# Substitutions in a minibinder against a Fido domain-containing protein

The target is a Fido domain-containing protein from Halobacteria.

Target sequence: MADDMLPTPEEILATHEELEDAYNMQYTGTRVPAPKLDLRDILQECEQYERPYFRAACLLRQLITMHLFEDGNKRTAWVTTREYLSRLDEVPAERGPTSERVLKRIRRYDVGEIAEWLEKGEIDKDRLQP

Starting binder sequence: SERERILRRYRELEREAERAKRAGDLKREVEALKRLVNYADRHGVPNLEPLYAMIMAIHAYRAELRRRGLPPR

Predicted complex (target, then binder):
Amino acid sequence: MADDMLPTPEEILATHEELEDAYNMQYTGTRVPAPKLDLRDILQECEQYERPYFRAACLLRQLITMHLFEDGNKRTAWVTTREYLSRLDEVPAERGPTSERVLKRIRRYDVGEIAEWLEKGEIDKDRLQP
Amino acid sequence: SERERILRRYRELEREAERAKRAGDLKREVEALKRLVNYADRHGVPNLEPLYAMIMAIHAYRAELRRRGLPPR
């Protein structure tokens, strides 16, 4: 069986720390007292989806919207989601400048819409307006 | 134009990182990707994919250090 497991809370925190070390963030650290607990809850929600792209979409959306870090939430979410898909030999269909616009506005889309975007690059671009 | 100069420099940094990757020089690759990502961020250039590549290179470099019995960085 391919390793289809979502990342652990520790892996996500390590990714964020690596980003803080390599990328001169204006603010550092977490906004919450026990981030591993919040991450565990996020991962439990994502596990309820059976399809890998739905799990990836849930992970991306939840990491961005839960806002666990002072800075780097979108970047951490993207790298974490990319690592998950990479374990499955998958690559998001859209990886260009539109990706940053979608992440900035991710609350406007549900998990299924984000999953279609990750898998096929299809998304309602009218909702990318300011 | 200023935009053309920024993108030209961005592509130079990309090529530097790619050369390091092809050479198998993980430390050099990590340093080149850090420069690329920070340059792109400073100038508002989309950088999610180089950011991912940077993290993957860091993981690979740490794995190499562990394999050699050296402390992680």

All structures and outcomes described here are computed predictions that have not been verified by measurement.

1. L48R, in helix 3 of the binder, is predicted to be strongly unfavorable for binding. The leucine nestles among target residues W78, S99, E100 and L103. Arginine keeps only the contact with W78 and brings its positive charge close to the target's R75, while the backbone of binder N47 loses its hydrogen bond to target E100. Poorer packing and charge repulsion probably both contribute, and the starting design remains the running best.

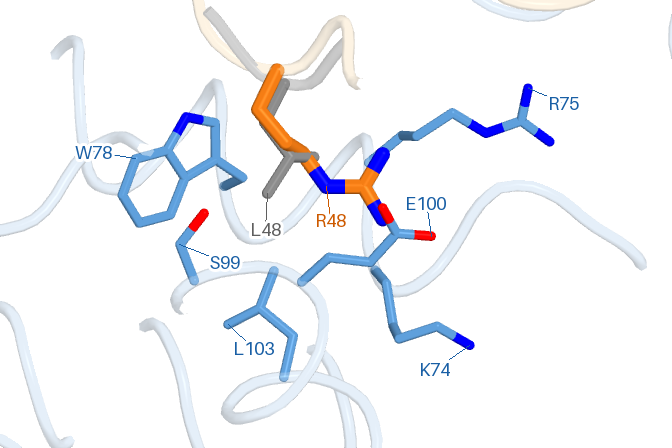
L48R among target residues K74, R75, W78, S99, E100 and L103, with the old side chain in gray, the new one in orange and the target's residues in blue. Dashes in these pictures mark polar contacts in a single prediction; some don't hold up in repeat predictions, and the text doesn't count them.

2. In this model, R62A appears to leave the binder no better or worse at binding the target. Shortening this helix 3 side chain removes a salt bridge to target E18, and binder I55 also loses contact with that glutamate. Neither interaction seems essential, but with nothing gained, R62 stays.

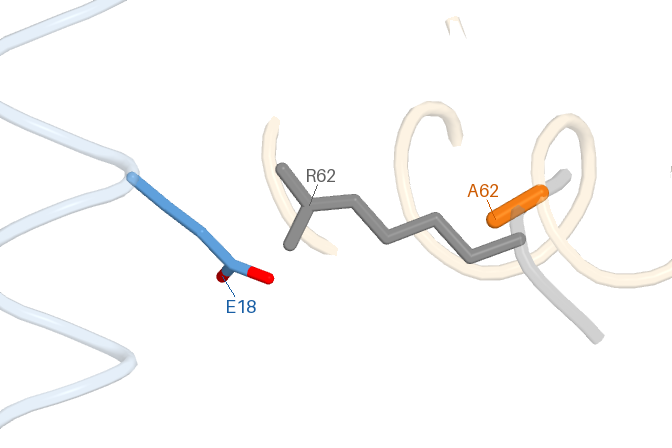
R62A beside target residue E18.

3. Per the model, E49Q probably does little to alter affinity. The glutamate, in helix 3, forms salt bridges with target R82 and R95 and a hydrogen bond with target W78. Glutamine trades these for a hydrogen bond to R82. A neutral polar group can apparently stand in for the charge, although the substitution is not carried forward.

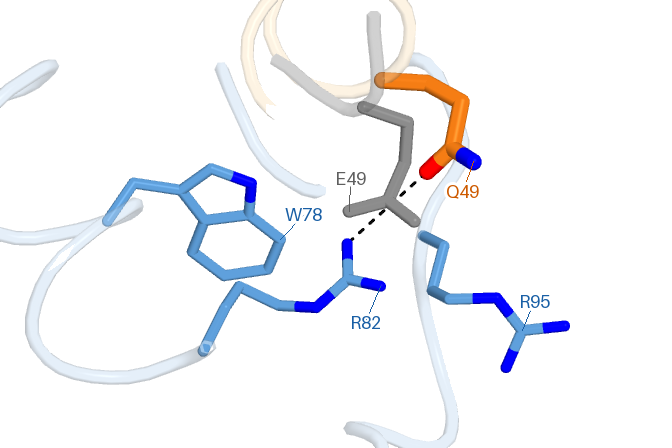
E49Q with target residues W78, R82 and R95.

4. The E49M variant is expected to bind less strongly than the running best. Methionine lies against target R82 and R95 but makes none of the glutamate's hydrogen bonds or salt bridges. Since glutamine is tolerated, the likely problem is the loss of polar bonding altogether, more than the loss of charge. E49 is retained.

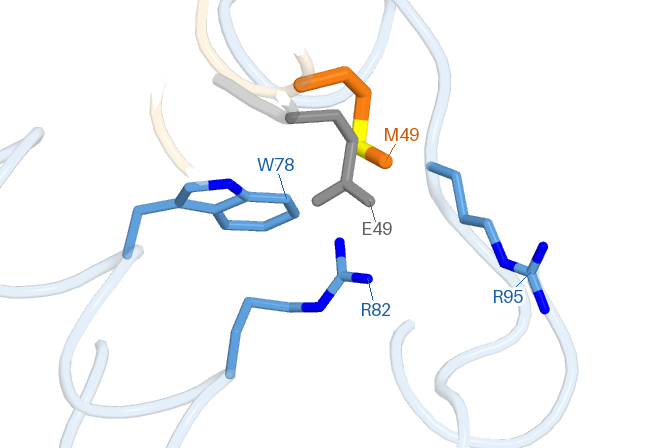
E49M with target residues W78, R82 and R95.

5. Checked in silico, L48H looks like a large downgrade. Histidine still touches target W78, S99 and E100, and even adds a hydrogen bond to S99, but it no longer reaches target L103. Arginine loses that contact too, which suggests that this site needs the shape and nonpolar surface of leucine. L48 stays.

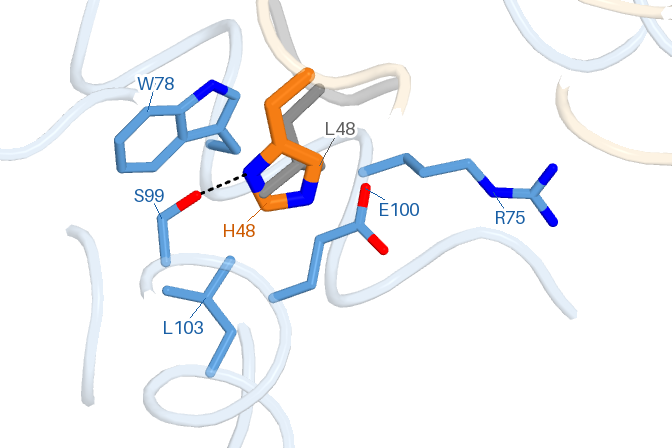
L48H among target residues R75, W78, S99, E100 and L103.

6. For R62N, the predicted binding verdict is neutral. Asparagine is short and uncharged, and it gives up the salt bridge to target E18 without finding another lasting contact. As with alanine, the bridge appears dispensable. The starting design is still the running best.

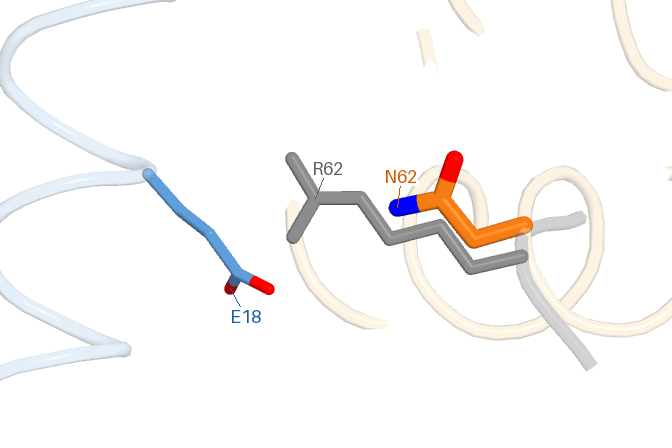
R62N beside target residue E18.

7. H59R, in helix 3, is computed to be favorable for binding. Histidine offers a hydrogen bond to target E18, whereas arginine forms salt bridges with both E18 and E83 of the target and a hydrogen bond with its T15. Elsewhere, the backbone of binder L48 gains a hydrogen bond to target W78. A long, positive side chain plausibly suits the space between the two acidic residues. This variant becomes the running best.

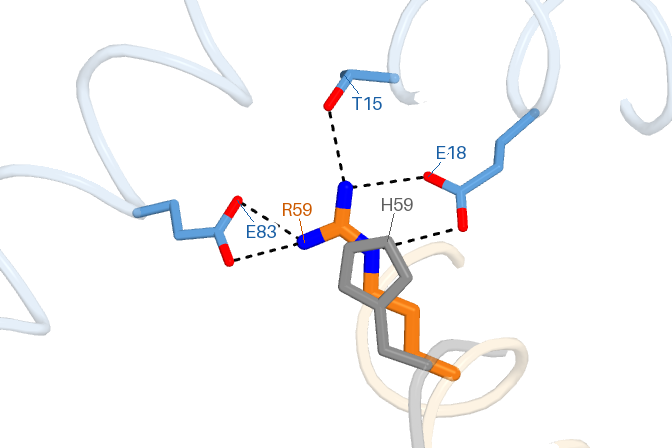
H59R with target residues T15, E18 and E83.

8. In this model, R35E appears to leave binding about where it was. Neither arginine nor glutamate makes a persistent contact with the target from this helix 2 position, which probably explains why even a charge reversal matters so little. The running best keeps R35.

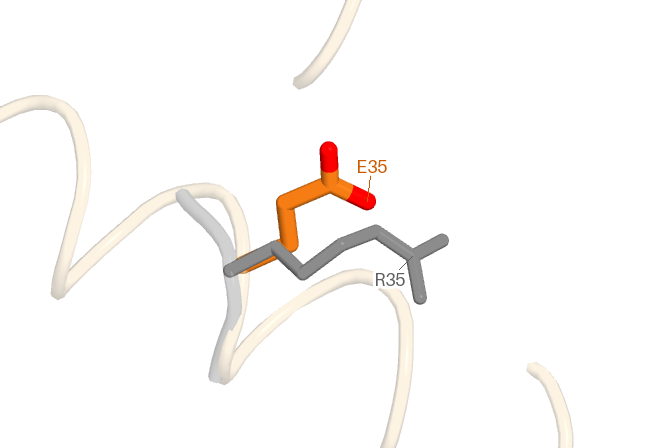
R35E, with no target residue near enough to be drawn.

9. Per the model, R59Y probably lowers affinity for the target. Tyrosine preserves the hydrogen bond to target T15 but, being uncharged, cannot replace the salt bridges to target E18 and E83. The comparison points to charge as an important part of what arginine supplies, and R59 stays.

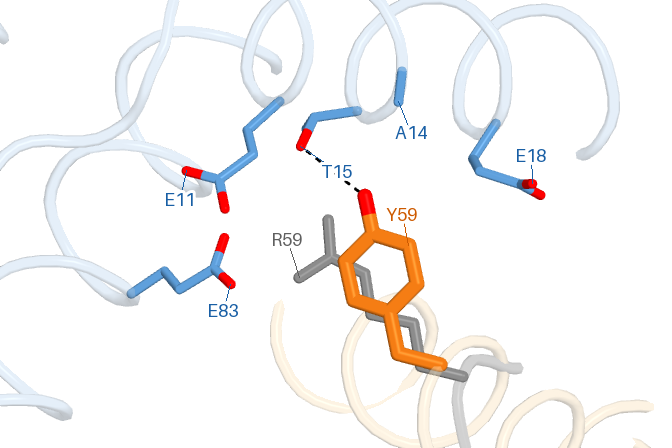
R59Y with target residues E11, A14, T15, E18 and E83.

10. The R59K variant is predicted to bind about as strongly as the running best. Lysine holds the salt bridge to target E83 while letting go of target T15 and E18. Set beside the tyrosine result, this suggests that a positive charge within reach of E83 matters more than the hydrogen bond to T15. Arginine is carried forward, since lysine offers no clear advantage.

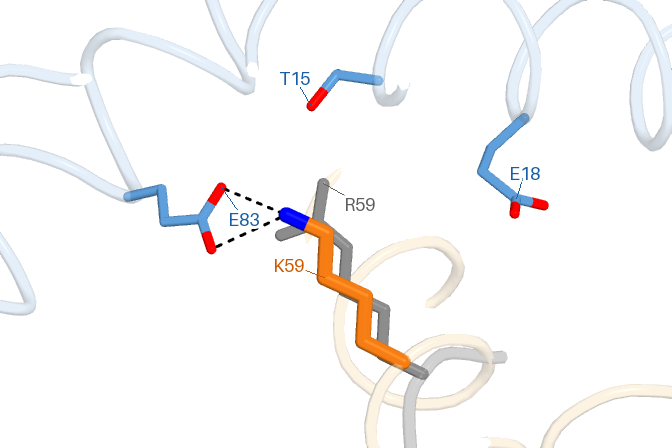
R59K with target residues T15, E18 and E83.

11. Checked in silico, V45Y looks like a downgrade. The valine sits in the loop between binder helices 2 and 3 and only grazes target E100. Tyrosine finds no stable contact, and the backbones of binder N47 and L48 lose their hydrogen bonds to E100. The bulky ring may shift the loop, so that a residue at the margin of the interface disturbs its neighbors. V45 is kept.

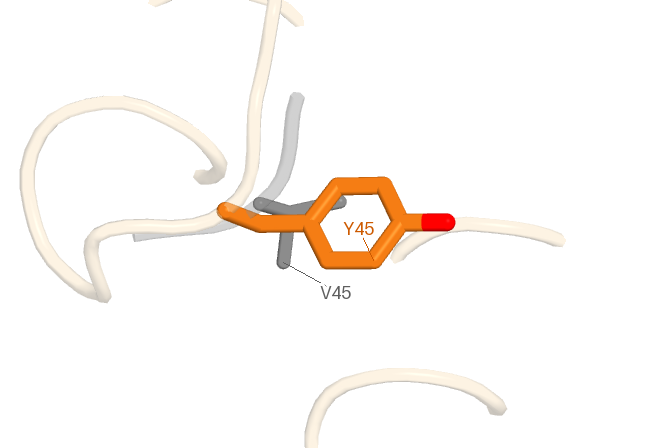
V45Y, with no target residue near enough to be drawn.

12. For V37F, in helix 2, the modelled binding verdict is neutral. Valine rests against target Y23, and the larger phenylalanine extends to target R75 as well. At the same time, binder D41 and L51 lose their packing against Y23. The gain and the losses may cancel, and the running best retains V37.

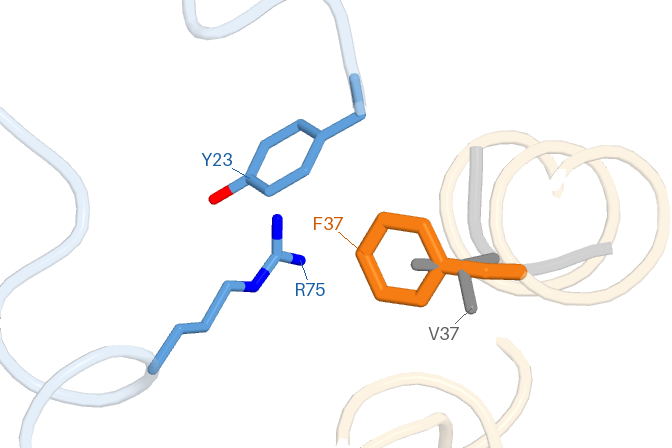
V37F with target residues Y23 and R75.

13. R59E is predicted to be unfavorable for binding. Glutamate loses the arginine's interactions with target T15, E18 and E83, and places a negative charge near E83. The result agrees with the other substitutions at this position, where the acidic patch seems to prefer a positive partner. R59 remains.

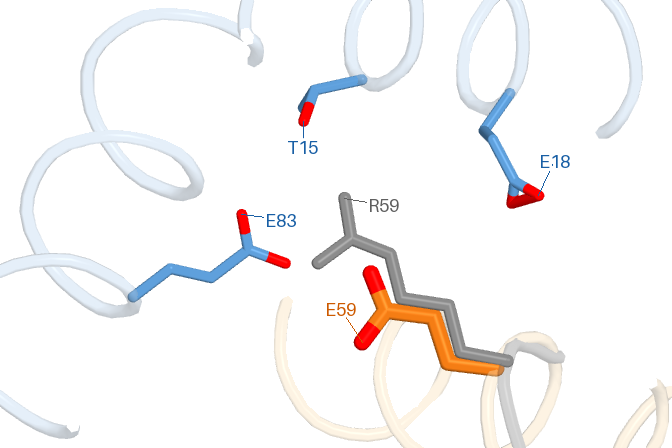
R59E with target residues T15, E18 and E83.

14. In this model, M54V appears to leave the binder better at binding the target. In the running best, this helix 3 methionine touches target A22 and Y23, while valine touches only A22. On helix 2, binder K34 gains a salt bridge to target D21 and binder N38 comes against Y23, although binder R62 loses its bridge to target E18. The shorter side chain may let helix 2 settle more closely against the target. M54V joins H59R in the running best.

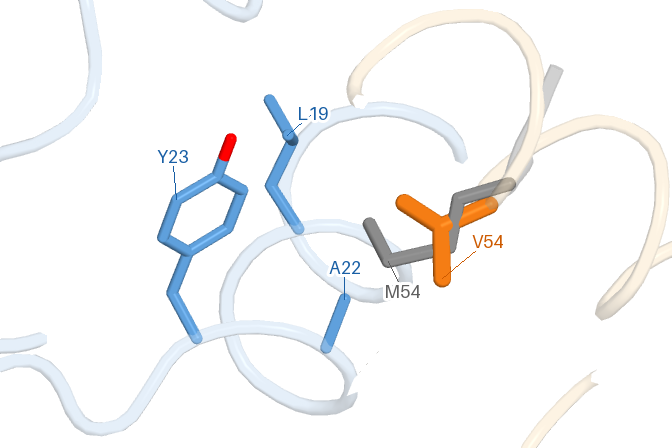
M54V with target residues L19, A22 and Y23.

15. Per the model, L51A probably boosts affinity for the target. The helix 3 leucine contacts target Y23, R75 and V79, and alanine keeps Y23 and R75. Binder N47 now lies against Y23 and hydrogen bonds to it through the backbone, and binder L48 reaches R75, while binder K34 loses its contacts with target D21 and A22. Removing bulk seems to allow a closer fit around the start of helix 3. L51A is added to the running best.

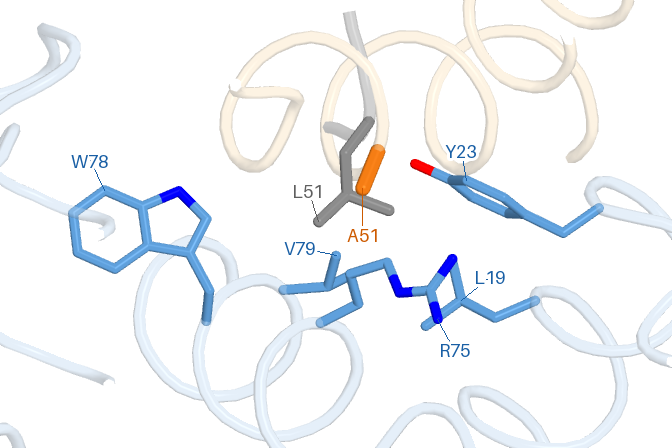
L51A among target residues L19, Y23, R75, W78 and V79.

16. The A51E variant is expected to bind far less strongly than the running best. Glutamate adds a hydrogen bond to target Y23 and a salt bridge to target R75, yet binder N47 loses its packing and backbone hydrogen bond with Y23, and binder L48 parts from R75. The new bonds probably cannot repay the disrupted fit and the cost of stripping water from a charged group in a tight space. A51 stays.

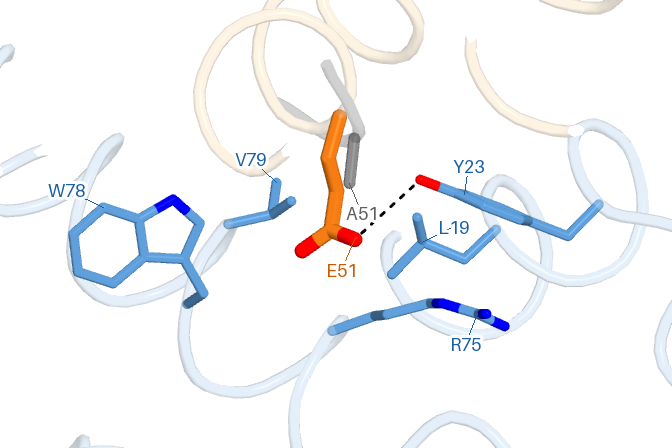
A51E among target residues L19, Y23, R75, W78 and V79.

17. Checked in silico, A51Y looks like a step down. Tyrosine keeps the contacts with target Y23 and R75, reaches target L19 and hydrogen bonds to R75. However, binder N47 loses its hydrogen bonding to Y23, and binder P46 separates from target P97. Again, a larger residue appears to make its own contacts at the expense of the loop's, and alanine is retained.

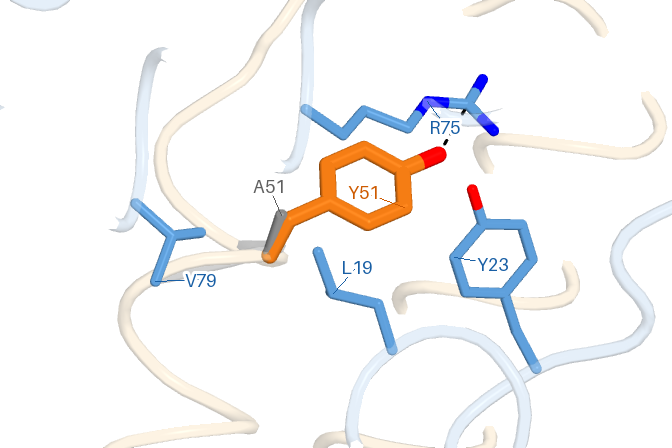
A51Y among target residues L19, Y23, R75 and V79.

18. For E49M, now made alongside H59R, M54V and L51A, the predicted binding verdict is unfavorable. Methionine this time lies against target W78, G96 and S99, giving up the hydrogen bond to W78 and the salt bridges to target R82 and R95. Binder P46 also loses contact with target P97. In both backgrounds, nonpolar contact seems a poor replacement for polar bonding here, so E49 stays.

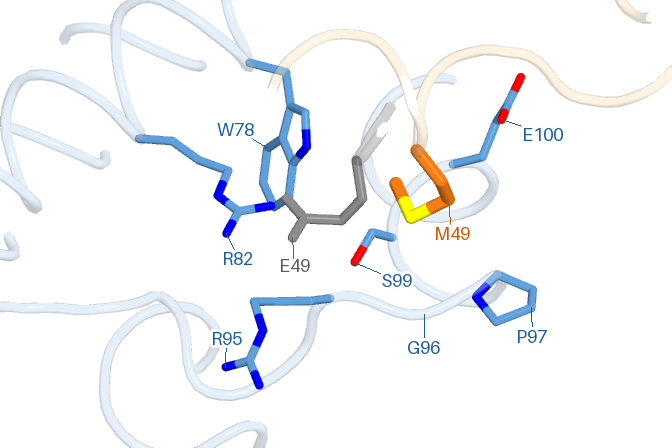
E49M with target residues W78, R82, R95, G96, P97, S99 and E100.

The best design overall carries H59R, M54V and L51A. It is predicted to bind far better than the starting design, and its interface is modelled with confidence.

Final binder sequence: SERERILRRYRELEREAERAKRAGDLKREVEALKRLVNYADRHGVPNLEPAYAVIMAIRAYRAELRRRGLPPR

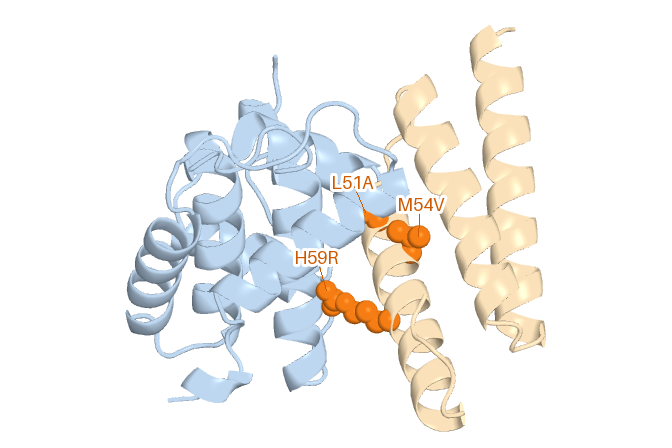
The whole final complex, with the target in pale blue, the binder in pale orange and the side chains that differ from the start as orange spheres.

Against this target, the predictions favor an interface carried by binder helix 3 and the loop before it, with V37, N38 and D41 of helix 2 gathered around target Y23. Binder position 48 favors leucine, which fits against target W78 and L103, and arginine and histidine are both very costly there. Position 49 favors a polar partner for target R82, either glutamate or glutamine, over methionine. Position 59 favors arginine or lysine near target E83, with tyrosine and glutamate best avoided. Binder Y52 and I55 also cover the surface around target V79, but no variant tests them.

The predictions also favor small side chains facing the target's A22 and Y23: valine at binder position 54 and, in that background, alanine at 51. These appear to leave room for neighboring residues to engage the target. Tyrosine at 45 or 51, and especially glutamate at 51, are disfavored, probably because they disturb the loop's hydrogen bonds to target E100 or Y23. Binder positions 35, 37 and 62 tolerate the substitutions tried, with little predicted change in binding.